A two-helix minibinder against formyltetrahydrofolate deformylase

A leucine on a strand of the target, formyltetrahydrofolate deformylase, meets both helices of this 72-residue minibinder. From there the site spreads across neighbouring strands to a loop and a helix.

Target sequence: MPRPGPVATLSPMTTLVLTVVGDDRHGLVAAVADIVGEHGGNWENSELAELAGAFAGIVEISVPDAREAELRAALGRLEGMLSVTVHAGTPTAAAAGERRVTIRVLGNDRPGIVKDVSSTVAAQALSIERMTTETRDAAMAGGRLFEATIVAAVAASVDVDAVRSAVEALATDIQVDVALEV

Starting binder: PSPAERREINAALEQLARDTMAQIIGVLEELQRDDHESDDDEALAKGKRKFIETIMGFMKLKHELEYELAAN

Computed backbone of the complex, before any changes:
Amino acid sequence: MPRPGPVATLSPMTTLVLTVVGDDRHGLVAAVADIVGEHGGNWENSELAELAGAFAGIVEISVPDAREAELRAALGRLEGMLSVTVHAGTPTAAAAGERRVTIRVLGNDRPGIVKDVSSTVAAQALSIERMTTETRDAAMAGGRLFEATIVAAVAASVDVDAVRSAVEALATDIQVDVALEV
Amino acid sequence: PSPAERREINAALEQLARDTMAQIIGVLEELQRDDHESDDDEALAKGKRKFIETIMGFMKLKHELEYELAAN
Repeated sequence: MPRPGPVATLSPMTTLVLTVVGDDRHGLVAAVADIVGEHGGNWENSELAELAGAFAGIVEISVPDAREAELRAALGRLEGMLSVTVHAGTPTAAAAGERRVTIRVLGNDRPGIVKDVSSTVAAQALSIERMTTETRDAAMAGGRLFEATIVAAVAASVDVDAVRSAVEALATDIQVDVALEV
Repeated sequence: PSPAERREINAALEQLARDTMAQIIGVLEELQRDDHESDDDEALAKGKRKFIETIMGFMKLKHELEYELAAN
């Protein structure tokens, strides 16, 4: 009987970490992603900020060991278009038992709520990787609602229910959902 | 807030965005200068943490300024 060929091998992969700075996020991110894909790499994670007409951030990729040198050379051709620095990295998924969690927070908006939420989460032995916030008008009572989404790395020993309880203790109107990512 | 106060708050928001981007670029430049392999792992983690902390600091201040625009 025919055996399907491997779609992906367990051959050694190298993690590369790129620092990127540029002023045309769409075009430059697309160019980096195309180069990575052309060399057998995968875009694993990214943390990008777009402020004041520019973008900057950190991108994690993986690439087969055998193709790393050609990928580095191809990325080097972008140096005239954007600032890209390539580092050897430690695979994020290989961190000792760490999992990612997504923490969603909803409550009434107030001064200091972003500080309180972020400080409370940081106190839970979590490594915050990304945080976004949004406010919107509440339909009733004339207030505004605050929403936050926090992505963090968590050691296997961390009790996610304790994290939820600590954030909910900030106010009686705060609702928290914590979801583990696989 | 008054029209003059709104202009001041919006100018503060624009300056905050510029200052934050400069801080982010500084964080990335420091990461770029580390060239030891064992130090690379810790330097990368520290650089990522500083990048995220800089973004969180921006969000804290931006939220306070936007709250003043909307709540008053």

Nothing here is measured in a lab: structures and outcomes alike are computed predictions. Every edit is to the binder, and each variant is compared with the baseline, the best design up to that point.

1. Together, p.Gln32Glu and p.His63Arg are predicted to weaken binding greatly. In the baseline, binder Gln32 on helix 1 hydrogen-bonds to target Thr85, while binder His63 on helix 2 hydrogen-bonds to target Asp109 and touches Val114. The variant has no reliable placement, so its contacts are unknown. Either new charge might disturb a polar pairing.

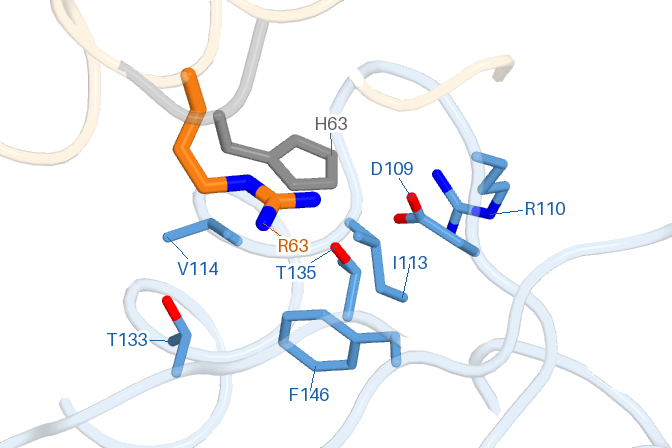
Close-up of p.His63Arg overlaid on the baseline pose, with the old side chain gray, the new one orange, and target residues including Asp109 and Val114 blue. Only one of the repeated predictions is pictured each time, with dashes for its possible hydrogen bonds; the text follows the consensus of the predictions, so the two can differ.

2. The variant with p.Phe51Asn, p.His63Arg and p.Tyr67Leu is far less likely to bind, by the model. Binder Phe51 on helix 2 normally covers target Glu47, Leu48, Ala56, Gly57 and Ile58, and binder Tyr67 lies along the target's Asp109–Pro111 loop. No dependable pose emerges. Losing the aromatic rings could be costly, but Arg63 is also a suspect.

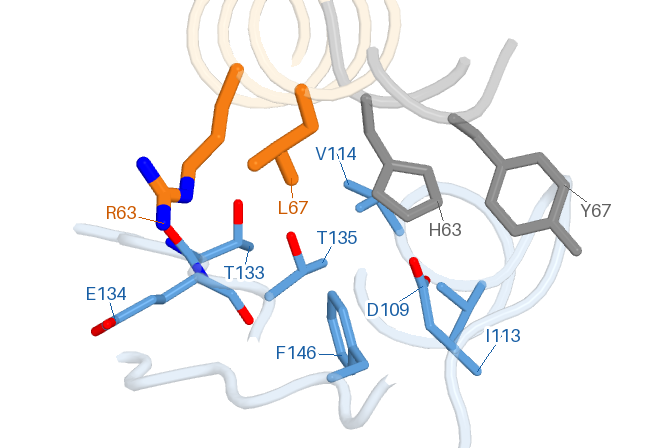
Edits p.His63Arg and p.Tyr67Leu, overlaid on the baseline pose near target Asp109, Val114 and Thr135.

3. Pairing p.Gln32His with p.Met56Arg underperforms badly in silico. Binder Met56 on helix 2 rests against target Ile128 and Met131, a nonpolar patch that probably suits arginine poorly. The binder's hydrogen bond to target Thr85 is also at stake, and the uncertain pose cannot distinguish these explanations.

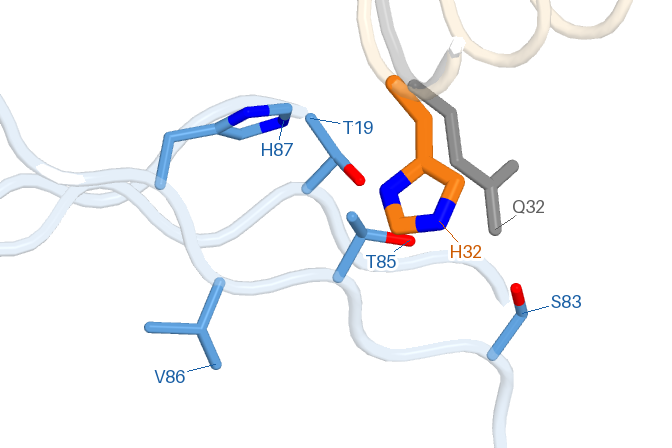
Edit p.Gln32His, overlaid on the baseline pose near target Thr19, Thr85 and His87.

4. Combining p.Met21Ala, p.Ile52Asn and p.Met59Phe is predicted to diminish binding sharply. Binder Met21 on helix 1 spans target Leu51, Ala54, Phe55 and Ala56. On helix 2, binder Ile52 bridges target Glu47, Ile128 and Glu129, and binder Met59 follows the target's Met131–Thr133 strand. Alanine and asparagine plausibly sacrifice nonpolar packing, though the new contacts are unresolved.

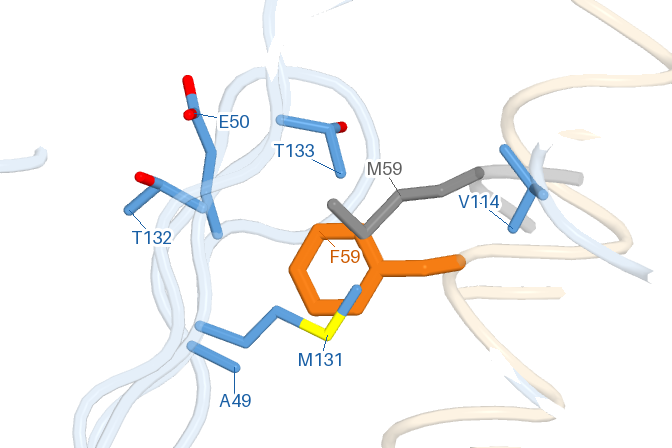
Edit p.Met59Phe beside target Met131, Thr132 and Thr133.

5. On its own, p.Thr20Leu makes the design far less likely to bind, by the model. Binder Thr20 on helix 1 touches target Leu51, and the variant cannot be placed with confidence. The space may be too tight for a larger side chain, even one that matches its neighbour's nonpolar character.

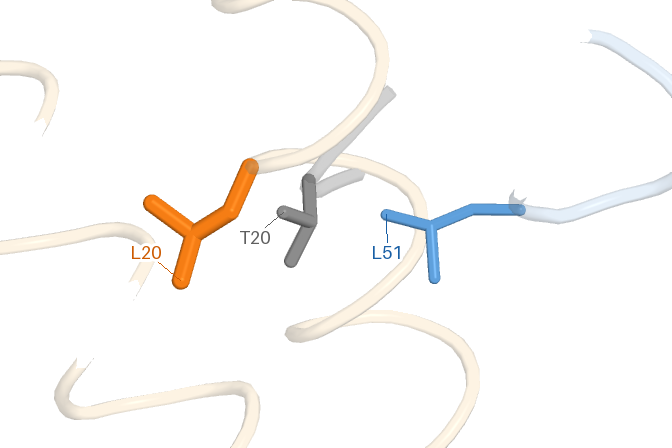
Edit p.Thr20Leu, overlaid on the baseline pose beside target Leu51.

6. With p.His36Glu and p.Ile55Leu, the variant outperforms the baseline in silico. Binder position 36 on helix 1 has no persistent contact before or after, and position 55 on helix 2 meets target Ala49 either way. Binder Asp35 gains target His87, while binder Ile52 and Met59 lose target Ile128 and Thr132, respectively. These contacts do not explain the gain. Both edits carry forward.

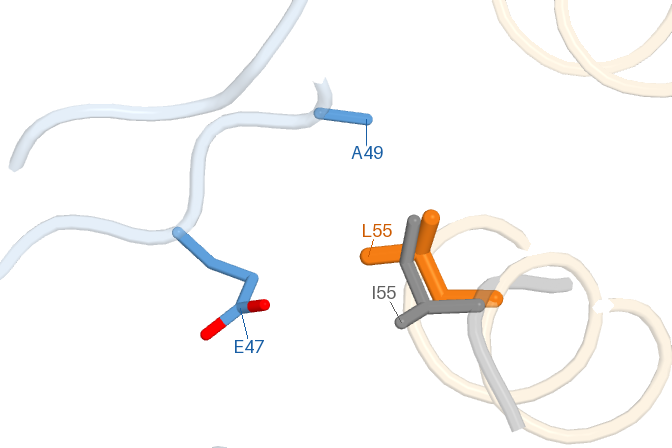
Edit p.Ile55Leu beside target Glu47 and Ala49.

7. Edits p.Lys48Arg and p.Glu64Gly, both on helix 2, are predicted to weaken binding severely. Binder Lys48 forms a salt bridge with target Glu60 and leans on Ile58. Binder Glu64 touches target Pro111 and hydrogen-bonds to the Gly112 backbone. The variant's pose is unreliable. Arginine keeps the charge but changes its geometry, while glycine removes a side chain and may loosen the helix.

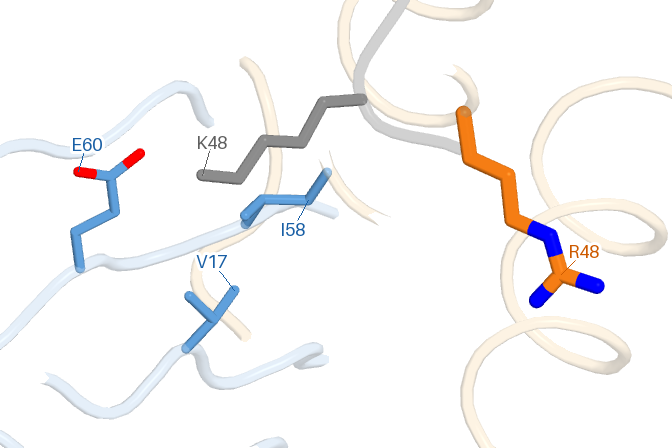
Edit p.Lys48Arg, overlaid on the baseline pose near target Val17, Ile58 and Glu60.

8. A variant carrying p.Phe51Asn, p.Leu55Asn and p.Phe58Trp underperforms by a wide margin in silico. These binder positions form a stripe along helix 2, facing target Ile58, Ala49 and Leu51 in turn. Asparagines would put polar amides against this nonpolar surface, and tryptophan could crowd it, but no trustworthy pose confirms either idea.

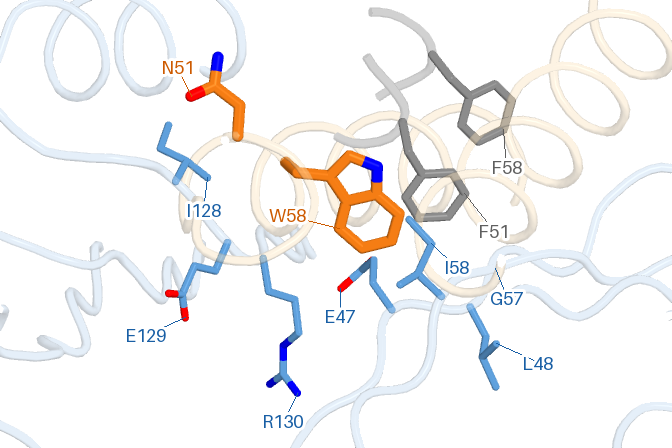
Edits p.Phe51Asn and p.Phe58Trp, overlaid on the baseline pose with target Glu47, Gly57 and Ile58.

9. Together, p.Met59Phe and p.Lys60Val leave predicted binding about the same. Binder position 59 trades target Met131 for Thr132, and binder Val60 meets target Val114 and Lys115 as the lysine does. Binder Ile52 and Met56 pick up target Ile128 and Ser118, respectively. Phenylalanine seems tolerable here, which shifts suspicion in variant 4 toward the other edits. The baseline stays.

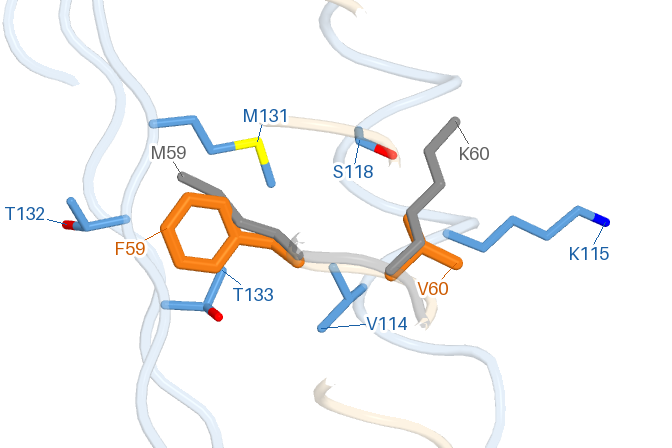
Edits p.Lys60Val and p.Met59Phe near target Val114, Lys115, Met131 and Thr132.

10. With p.Thr20Ile and p.Met59Tyr, the design is much less likely to bind, by the model. The original binder residues touch target Leu51 and Met131, respectively, and their replacements cannot be located reliably. Extra bulk at binder position 20 would fit with variant 5, although the tyrosine may contribute.

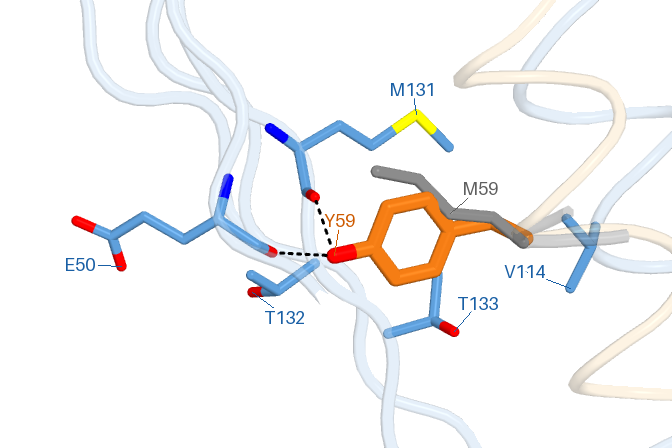
Edit p.Met59Tyr near target Glu50, Met131 and Thr133.

11. The pair p.Leu31His and p.Asp35Leu, on helix 1, is predicted to diminish binding. Binder Leu31 rests on target Thr19, whereas histidine finds no lasting partner. Binder position 35 touches target His87 before and after. Other contacts disappear, including binder Gln32's hydrogen bond to target Thr85 and binder Met21's packing against target Phe55, suggesting a less well seated helix.

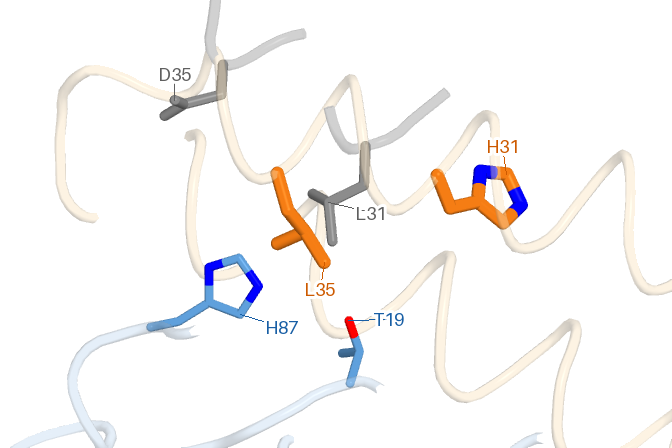
Edits p.Asp35Leu and p.Leu31His near target Thr19 and His87, with the baseline binder overlaid on the variant's pose.

12. The single edit p.Leu28Gln underperforms in silico. Binder Leu28 on helix 1 covers target Thr19, Ala56, Gly57 and Ile58. Glutamine instead hydrogen-bonds to target Thr19 and Ser83, and the pose shifts: target Leu51 now meets binder Leu13, Leu16 and Ala17 in place of Thr20 and Met21. The new hydrogen bonds apparently fail to repay the lost nonpolar fit.

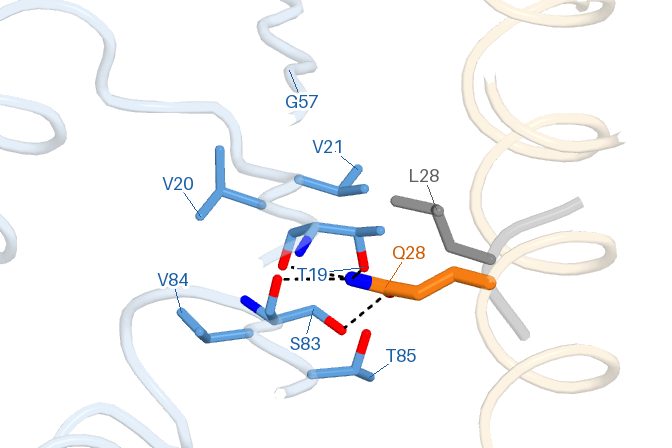
Edit p.Leu28Gln among target Thr19, Gly57, Ser83 and Thr85.

13. Introducing p.Ile25Glu and p.Leu31Ile is predicted to weaken binding greatly. On helix 1, binder Ile25 sits against target Val21 and binder Leu31 against target Thr19. The variant has no convincing pose. A charge beside the target's valine is a plausible cause, though isoleucine's different branching may also matter.

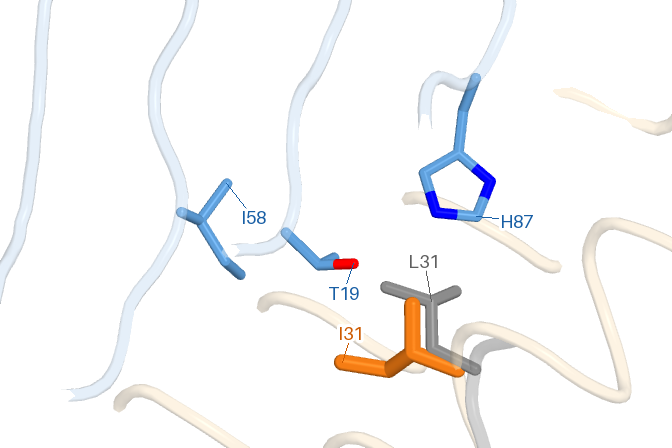
Edit p.Leu31Ile, overlaid on the baseline pose near target Thr19, Ile58 and His87.

14. The combination of p.Met56Trp, p.Met59Lys and p.Tyr67Val underperforms heavily in silico. The binder's methionines meet target Ile128 and Met131, and its tyrosine covers the target's Asp109–Pro111 loop. With the placement uncertain, added bulk, added charge and a lost ring all remain possible causes.

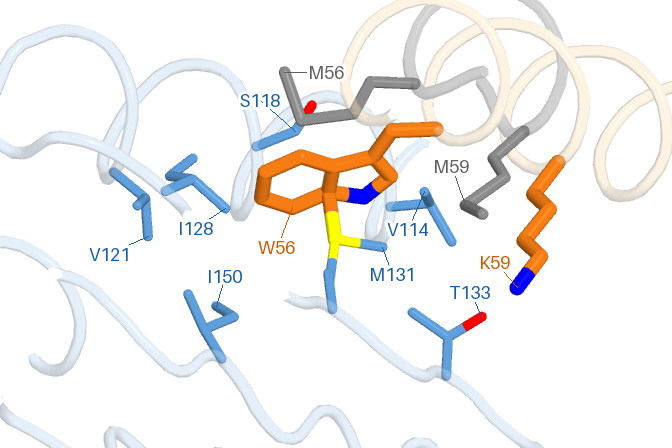
Edits p.Met56Trp and p.Met59Lys near target Ser118, Ile128 and Met131.

15. Alone, p.Asp35Leu is predicted to boost binding greatly. The binder's aspartate touches target His87, whereas leucine reaches target Val17 and Thr85. Binder Ala17, Leu31 and Gln32 gain target Ala52, Ile58 and Thr19, respectively, although some other contacts lapse. Leucine probably extends helix 1's nonpolar face across the sheet. This implicates p.Leu31His in variant 11, which shares this baseline. The edit carries forward.

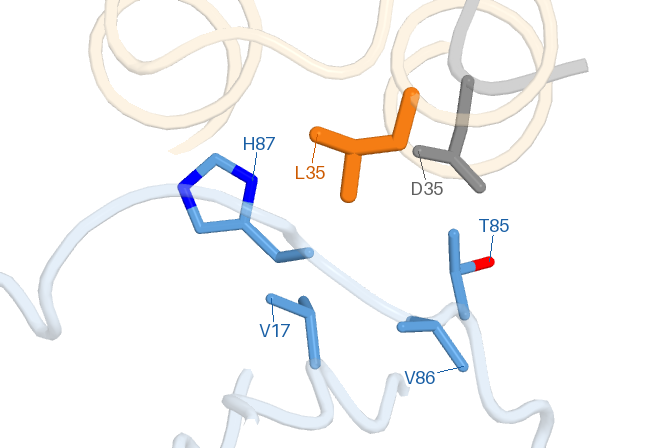
Edit p.Asp35Leu beside target Val17, Thr85 and His87.

16. Adding p.Asp40Pro, p.Asp41Ala and p.Lys60Val is predicted to strengthen binding. At the start of helix 2, binder Asp40 grazes target His87 and binder Asp41 hydrogen-bonds to it. Their replacements instead meet the target's loop at Gly89 and Thr90. Binder Val60 keeps target Val114 and Lys115, while binder Gln32 and Leu35 gain target His87. Proline often suits a helix start, and shedding charge may ease packing, but no edit is isolated. All three are kept.

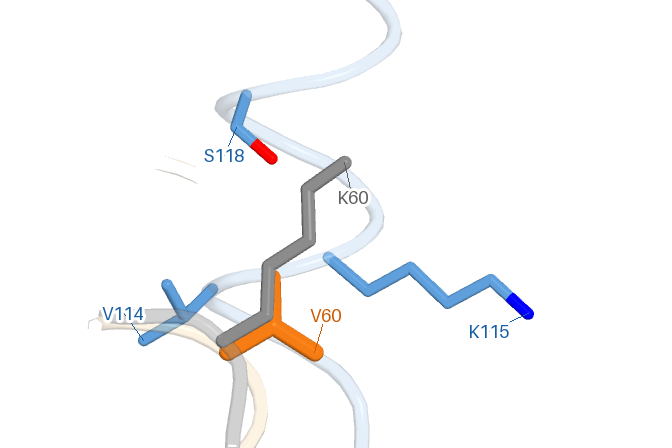
Edit p.Lys60Val beside target Val114, Lys115 and Ser118.

Variant 16 is the best overall and far outperforms the start in silico, with a confidently modelled interface. It carries p.Asp35Leu, p.His36Glu, p.Asp40Pro, p.Asp41Ala, p.Ile55Leu and p.Lys60Val.

Final binder: PSPAERREINAALEQLARDTMAQIIGVLEELQRDLEESDPAEALAKGKRKFIETLMGFMVLKHELEYELAAN

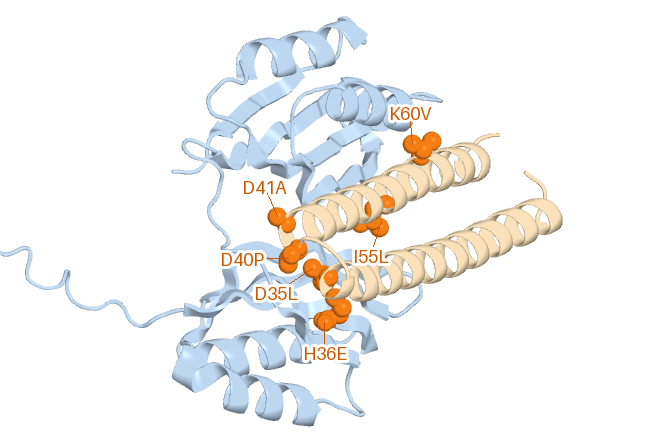
The whole final complex, with the target pale blue, the binder pale orange, and side chains that differ from the start as orange spheres.

The predictions favor a continuous nonpolar face against the target's sheet. The clearest evidence supports binder Leu28 over target Ala56–Ile58, binder Leu35 at target Val17, and a small binder Thr20 beside target Leu51. Combined edits suggest, less directly, keeping the binder's nonpolar Met21, Ile25, Leu31, Ile52, Leu55 and Met56, and its aromatic Phe51, Phe58 and Tyr67.

Around that face, the favored design pairs binder Lys48 with target Glu60, binder His63 with target Asp109, binder Gln32 with target Thr19, and binder Glu36 with target His87. Compact, uncharged residues at binder positions 40 and 41 meet the target's loop, and binder positions 59 and 60 appear to allow some variation. The predictions argue against enlarging binder position 20 and against placing polar or charged groups in the nonpolar face, even where they offer new hydrogen bonds.